Engineer: The target is a polymerase nucleotidyl transferase domain-containing protein, possibly just one domain of it: MRDIGREDLLKELAALQPILERDGVFHMQLFGSRARGDNRADSDVDVLIDVDPDRKFSLFDMAGVYGHIEDRLGLESSVVVRRYTPDDFIDRILLDAIPVF

The starting antibody Fv is: VH: DVQLQESGPSLVKPSQTLSLTCSVTGDLSINNGWSWIRKFPGNRLEYMGFVHDNGLLKYNPSLKSRISITRDTSKNQYYLDLNSVTTEDTATYYCANESFEYWGQGTLVTVSA VL: DIVLTQSPATLSVTPGNSVSLSCRASQSIWVYLHWYQQKSHESPRLLIKYATYRASGIPSRFSGSGSGTDFTLSINSVETEDFGMYFCQQSYRSPRTFGGGTKLEIK

Co-folded model of the target and the binder:
């Protein structure tokens, strides 16, 4: 699973949608080196998520996101939550981000 | 559910600072970020900025030199200051939660000599 | 800034008929498009979030569609309480921006 191409990575991440939606994640985008295609085989999976603003999103929910990604892919992940992140950082992420779900 | 209410002066003179308060009641365990939006004559809406209870601030770049949003968590009050106003700042001012699901009733502020 | 262009500016309809309102973004905003209703002397009311999801308490005659740059709000069998202004709003890129609105009025 570590030496996964971008297209297959996007498919694997999209398969998490039903589980992550239960946890309050309703949108996800891939960004960083794996979205650009200049990653190493062991590069983190960088994702930007939107969480339901009308629901608490706790540290346990966050740990769940990391866990689901890492369990499915066997790679470490980096998770950015849009609502808790400064706009200038989000705008930079969006330059190379690819929608997943 | 949350309820929001704007308060402050209805008339401000040019070059002064427009200062408004948003008072929030209801279930704050879920809603923890608050926005300011204004509606100009002619039905144009403009997002002004946002403050999260954790201190994260977001401002519309068009207002960045003039806007300040602050909070008093002990009172559940959120404050808008807009410096150096002109007649072009005449608008109805709203506060809302982060998702814009809950809005205050709005308060008309007229900027006139 | 991302510009949202709403058309038509005014839409006249007889109650009971269906209508569609258009919102076009100046660049792709994927699904980060939200719809609001505002009646005279009232605050805006969230109708549709993220292009297609009805907000809590919104009647099923309201529906949203589209992605990318072209978005539609549909109202099946317009009721007399539906007349007023409709705005789209994007949350994809800073700053959040609103469309210029469509006035829905009785024919």
């Amino acid at each position: 699973m570590r030496d996964i191409g971008r297209e297959d990575l996007l498919k694997e991440l999209a398969a998490l949608q039903p589980i992550l939606e239960r946890d309050g994640v309703f949108h996800m985008q891939l960004f960083g080196s794996r979205a650009r295609g200049d990653n190493r085989a062991d590069s983190d999976v960088d994702v930007l998520i939107d969480v339901d603003p009308d629901r608490k999103f706790s540290l346990f929910d966050m740990a769940g996101v990391y866990g689901h990604i890492e369990d499915r892919l066997g790679l470490e992940s980096s998770v950015v939550v849009r609502r808790y992140t400064p706009d200038d950082f989000i705008d930079r992420i969006l330059l190379d981000a690819i929608p997943v779900f | 559910d949350v309820q929001l209410q704007e308060s402050g002066p209805s008339l401000v003179k040019p070059s002064q600072t427009l200062s408004l308060t948003c008072s929030v009641t209801g279930d704050l365990s879920i809603n923890n970020g608050w926005s300011w939006i204004r509606k100009f004559p002619g039905n144009r809406l403009e997002y002004m900025g946002f403050v999260h209870d954790n201190g994260l601030l977001k401002y519309n770049p068009s207002l960045k030199s003039r806007i300040s949003i602050t909070r008093d968590t002990s009172k559940n009050q959120y404050y808008l200051d807009l410096n150096s106003v002109t007649t072009e700042d005449t608008a109805t001012y709203y506060c809302a939660n982060e998702s814009f699901e809950y809005w205050g009733q709005g308060t008309l502020v007229t900027v006139s000599a | 800034d991302i510009v949202l262009t709403q058309s038509p500016a005014t839409l006249s309809v007889t109650p009971g008929n269906s209508v569609s309102l258009s919102c076009r973004a100046s660049q792709s905003i994927w699904v980060y498009l939200h719809w609001y209703q505002q009646k005279s002397h009232e605050s805006p009311r969230l109708l549709i979030k993220y292009a297609t999801y009805r907000a809590s308490g919104i009647p099923s005659r309201f529906s949203g569609s589209g992605s990318g740059t072209d978005f539609t709000l549909s109202i099946n069998s317009v009721e007399t309480e539906d007349f007023g202004m409709y705005f789209c709003q994007q949350s994809y890129r800073s700053p959040r921006t609103f469309g210029g609105g469509t006035k829905l009025e009785i024919k």

Where does it sit?

Analyst: It covers target strand residues H27, Q29, D50 and P99, the loops P53 to K56 and R82 to P86, and helical D87, D91 and L94. Numbering is sequential along each chain, and residues without a VH or VL label are the target's. All structures and effects here are computed predictions, with no experiment to confirm them.

Engineer: What happens with VH H52Q, VH E101T and VL Y92D?

Analyst: Predicted binding is essentially unchanged, so the parent sequence stays. VH Q52 lies against Y84 as the histidine does, and VH T101 removes a negative charge near D54. VL D92 keeps the backbone hydrogen bond to R82 but gives up the tyrosine's contact with L94. Charge relief and lost packing may cancel out.

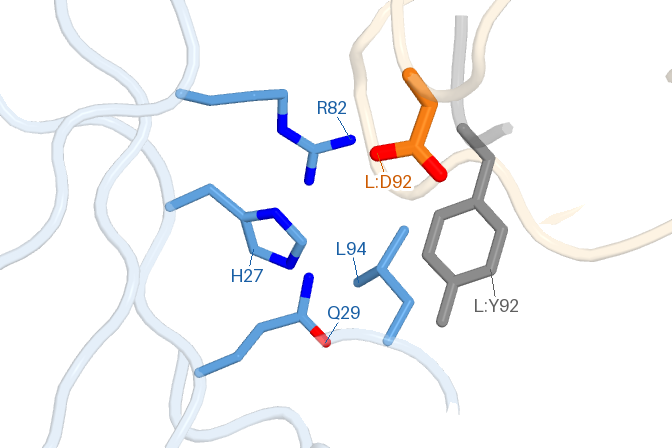
VL Y92D is shown with target H27, Q29, R82 and L94, the old side chain in gray, the new in orange and the target's residues in blue. In every panel, a dashed line is a polar contact in that particular model; some don't hold up in repeat predictions, and the text doesn't count them.

Engineer: And VH L56F with VL Y92F?

Analyst: Computed binding goes down sharply, and the pair is dropped. In the parent, VH L56 in CDR-H2 rests on Y84, T85 and P86, while VL Y92 in CDR-L3 meets R82 and L94. One mutation adds bulk and the other removes a hydroxyl, but the variant has no reliable pose to show which matters.

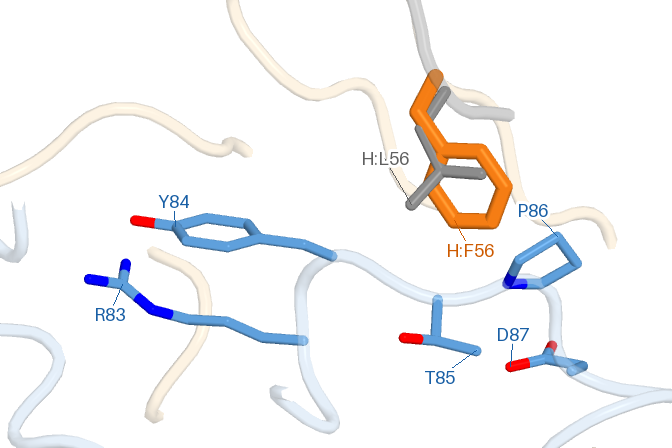
VH L56F appears beside target R83 to D87.

Engineer: What about VH N31E and VL Y92R?

Analyst: This variant is far less likely to bind, by the model, and is not kept. VH N31 has no consistent target contact to lose. Arginine at VL 92 would bring positive charge near R82, a possible source of repulsion, though the placement is too uncertain to tell.

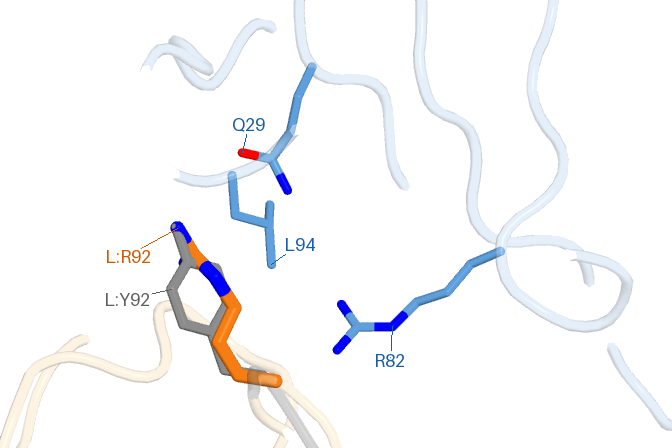
VL Y92R is drawn with target Q29, R82 and L94.

Engineer: Suppose the mutations are VL Y32S and VL Y92P.

Analyst: Predicted affinity is much lower, so the parent stands. VL Y32 in CDR-L1 hydrogen-bonds to Q29 and D50 and leans on D50 and R82, a span that serine probably cannot cover. Proline may also distort the CDR-L3 backbone that bonds to R82. No dependable complex emerges to test either idea.

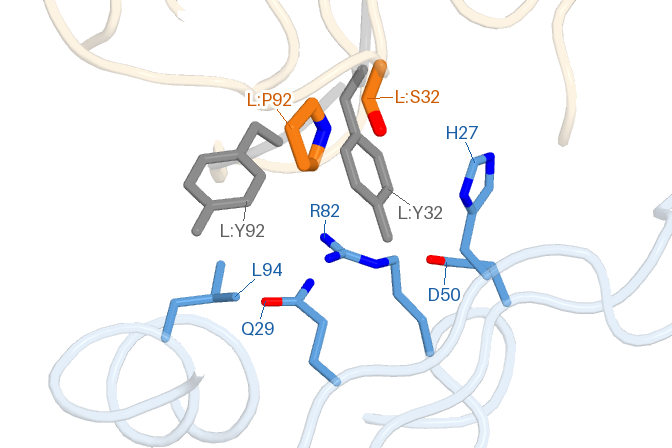
VL Y32S and Y92P are laid over the parent's pose, near target H27, Q29, D50, R82 and L94.

Engineer: How does VH I30L fare alongside VL Y92F?

Analyst: It is expected to be a far weaker binder and is discarded. VH I30 touches D54 in the parent, and the variant cannot be placed with confidence. Both mutations are conservative, but this second steep fall with VL Y92F casts suspicion on the phenylalanine, without isolating it.

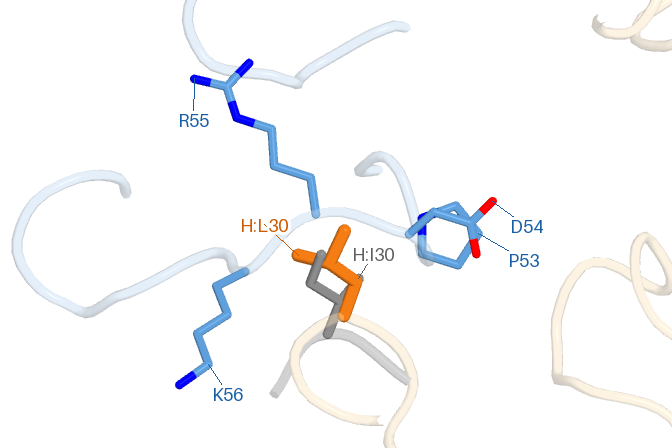
VH I30L is shown by the target loop P53 to K56.

Engineer: What do VL S91T and VL R93Y do?

Analyst: Computed binding goes up, and this becomes the parent sequence. VL T91 loses the serine's backbone hydrogen bond to R82 and only grazes it. VL Y93 lies on L94 as the arginine does, and an aromatic ring plausibly suits a leucine better. Nearby, VL Y92 gains a hydrogen bond to Q29 and the VL S94 side chain gains one to D91, so the pair may seat CDR-L3 better.

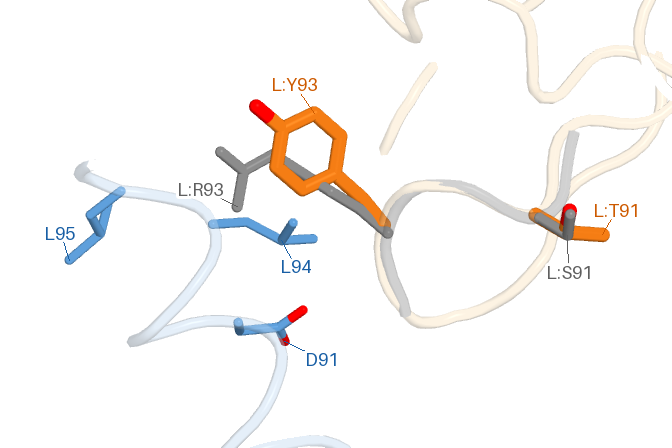
VL R93Y and S91T are pictured with target D91, L94 and L95.

Engineer: From there, what about VL Y92F, Y93Q and S94F?

Analyst: Predicted binding is greatly reduced, and none is carried forward. The mutations remove the hydroxyl that bonds to Q29, the VL Y93 ring on L94 and the serine that bonds to D91. They also put a bulky hydrophobe beside acidic D87 and D91. Any of these could contribute, as the pose is unresolved.

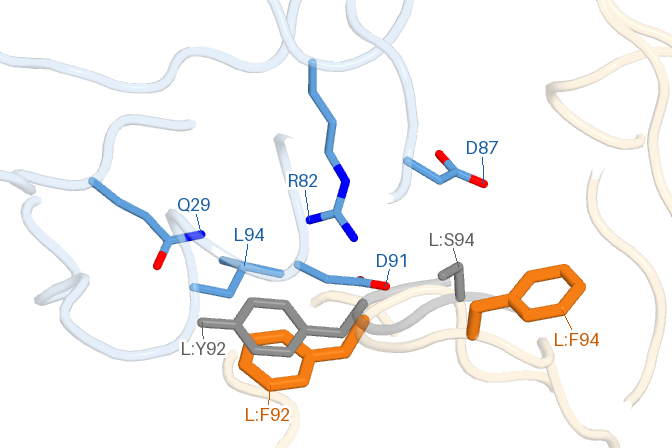
VL Y92F and S94F appear with target Q29, R82, D87, D91 and L94.

Engineer: And VH S29D with VH E98W?

Analyst: By the model, that variant is much less likely to bind, so it is set aside. VH S29 only brushes K56, whereas VH E98 in CDR-H3 forms a salt bridge with R83. Tryptophan cannot supply that charge, which is a plausible cause, though there is no trustworthy pose and VH D29 may play a part.

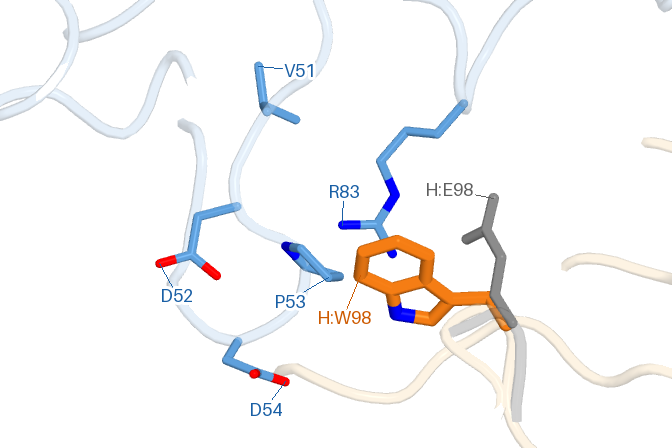
VH E98W is overlaid on the parent's pose, among target V51 to D54 and R83.

Engineer: What comes of VL W30Y and VL S94N?

Analyst: Predicted affinity is about level, and the parent is retained. VL Y30 covers P99 as the tryptophan does, and VL N94 preserves the serine's contact with D87 and hydrogen bond to D91. Similar chemistry seems to serve at both positions, although VL Y32 loses its packing on D50 and VL Y93 slips off L94.

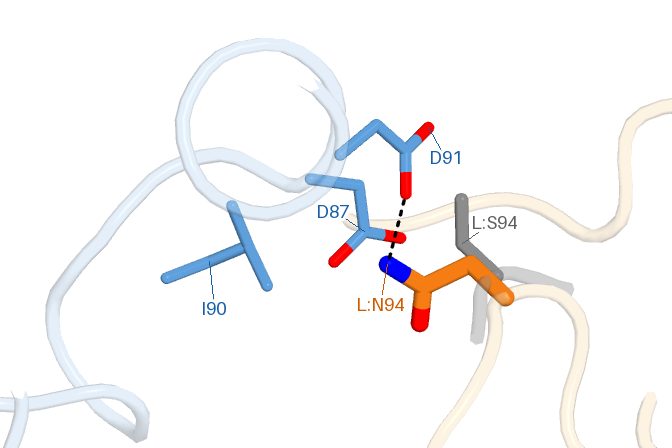
VL S94N is drawn next to target D87, I90 and D91.

Engineer: How about VL Y50F with VL Y93R?

Analyst: Computed binding goes down, so both tyrosines stay. VL F50 keeps the contacts with F26 and H27, and VL R93 still meets L94 while adding a hydrogen bond to the D91 backbone. However, the bonds from VL Y92 to Q29 and VL S94 to D91 disappear. Those arrive with VL Y93 and leave with it, hinting that it supports its neighbors, though VL Y50F could share the blame.

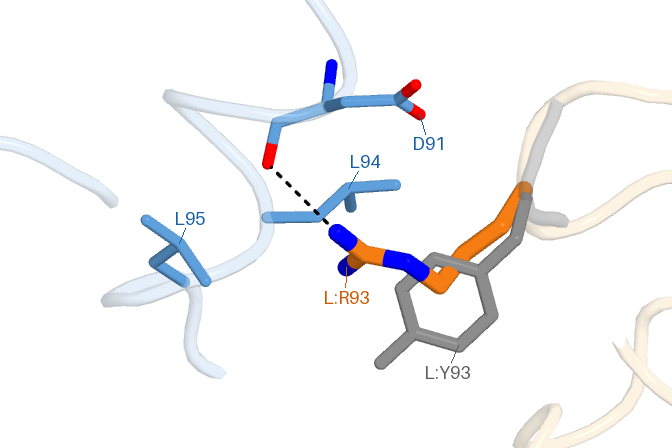
VL Y93R is shown against target D91, L94 and L95.

Engineer: What is the effect of VH H52S and VL S94G?

Analyst: Predicted binding is improved, making this the new parent sequence. VH S52 lacks the histidine's steady contact with Y84. VL G94 gives up the contact with D87 and bonds to D91 through its backbone. Elsewhere, VH N32 gains a hydrogen bond to the P53 backbone. Smaller side chains may let the loops settle, but their separate effects are unknown.

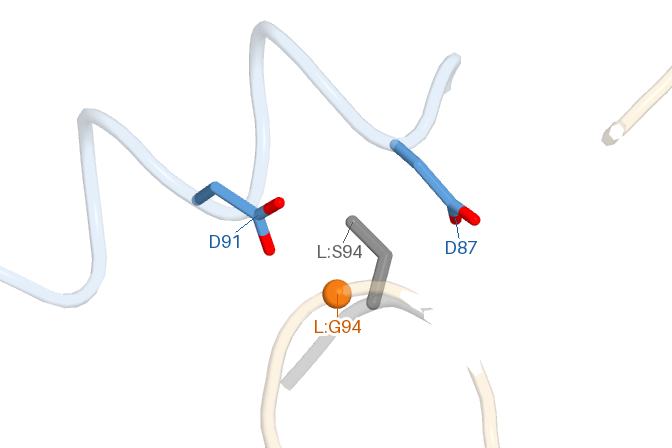
VL S94G is pictured near target D87 and D91.

Engineer: And VH L28S, S29I and N32L, all in CDR-H1?

Analyst: This is expected to be a stronger binder, and it takes over as the parent. VH 28 has no stable contact either way, and the faint touch of VH 29 moves from K56 to D54. VH L32 trades the asparagine's hydrogen bonds to P53 and R83 for packing on D54, while VH I30 leaves D54 and VL Y50 leaves F26. These contacts do not readily explain the gain.

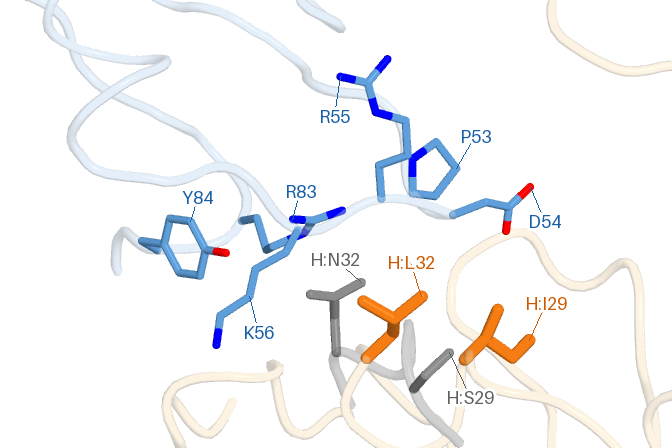
VH N32L and S29I appear with target P53 to K56, R83 and Y84.

Engineer: What about VH I30T and VH N54L?

Analyst: Predicted affinity is lower, and the parent is kept. VH T30 makes a backbone hydrogen bond to K56 where the isoleucine has no lasting contact, and VH L54 lies on Y84 like the asparagine. VH D53 gains a salt bridge with R83, while VH S99 loses its packing on P53. The cause is unclear, but added polar contacts evidently do not guarantee a better prediction.

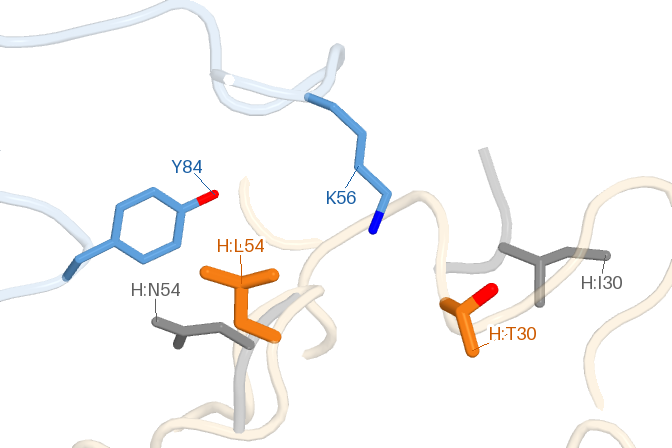
VH N54L and I30T are drawn with target K56 and Y84.

Engineer: How do VH L56H and VL P95L compare?

Analyst: Computed binding barely moves, so the parent remains. VH H56 covers Y84, T85 and P86 just as leucine does, suggesting that a modest ring fits there. VL L95 loses the proline's slight touch on D87. New packing from VH F50 and VH S52 on R83 may offset the lost hydrogen bond from VH S99 to D54.

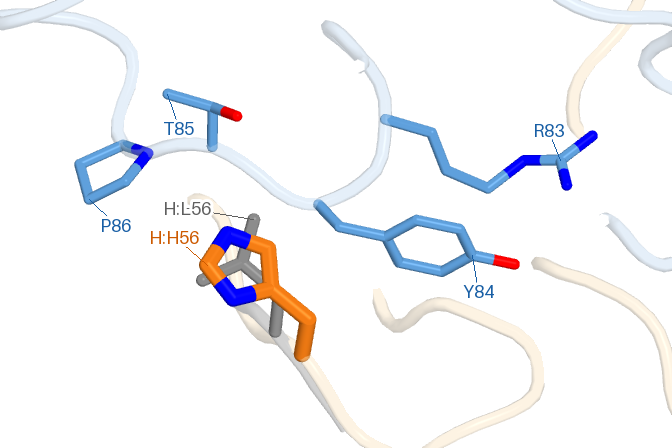
VH L56H is shown alongside target R83 to P86.

Engineer: And VH L32N with VH E98F?

Analyst: Predicted binding is heavily reduced, and the variant is not adopted. VH N32 only skims P53 and D54, where the leucine rests on D54. VH F98 still lies against P53 and R83 but cannot form the salt bridge, and VH S99 loses its bond to D54. A new bridge from VH D53 to R83 does not make up the loss. Both variants with an aromatic at VH 98 fare badly, which points to the glutamate, though neither changes it alone.

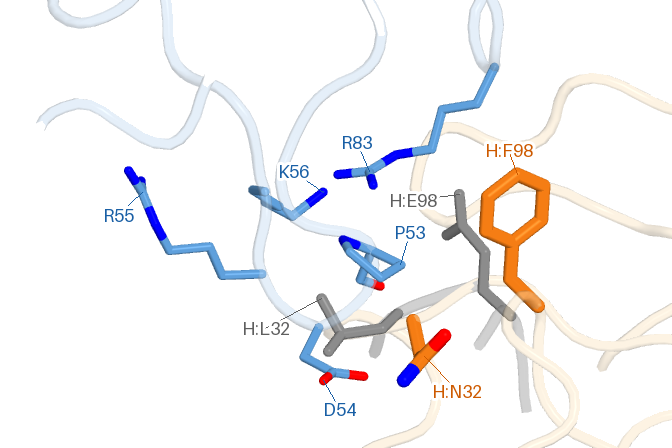
VH E98F and L32N are pictured with target P53 to K56 and R83.

Engineer: Which design is best overall?

Analyst: The one carrying VH L28S, S29I, N32L and H52S with VL S91T, R93Y and S94G. Its predicted binding is far better than the starting design's, and its interface is confidently modelled: VH: DVQLQESGPSLVKPSQTLSLTCSVTGDSIINLGWSWIRKFPGNRLEYMGFVSDNGLLKYNPSLKSRISITRDTSKNQYYLDLNSVTTEDTATYYCANESFEYWGQGTLVTVSA VL: DIVLTQSPATLSVTPGNSVSLSCRASQSIWVYLHWYQQKSHESPRLLIKYATYRASGIPSRFSGSGSGTDFTLSINSVETEDFGMYFCQQTYYGPRTFGGGTKLEIK

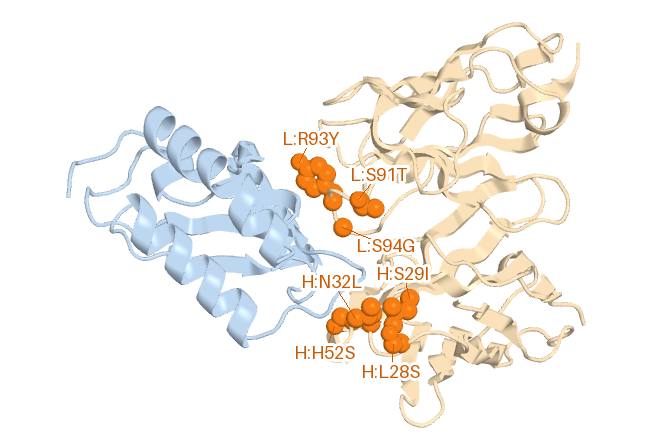
The whole final complex shows the target in pale blue, the binder in pale orange and the side chains that differ from the start as orange spheres.

Engineer: So what does this target want from a binder?

Analyst: The predictions favor complementary charges at the R82 to D87 stretch, with VH E98 facing R83 and VH K58 facing D87. CDR-H2 covers Y84 to P86, with leucine or histidine at VH 56 and a small serine at VH 52. VH L32 and VH S99 meet D54.

On VL, they favor aromatics: VL W30 or tyrosine over P99, VL Y32 bonding to D50, VL Y50 on H27, VL Y92 reaching Q29, R82 and L94, and VL Y93 on L94. VL 94 suits a small or polar residue that bonds to D91, with glycine in the best design.

They argue against aromatics at VH 98, serine at VL 32, phenylalanine at VL 94, and phenylalanine, arginine or proline at VL 92, although aspartate there is tolerated in one combination. Every variant combines mutations, so each single-position preference remains an inference.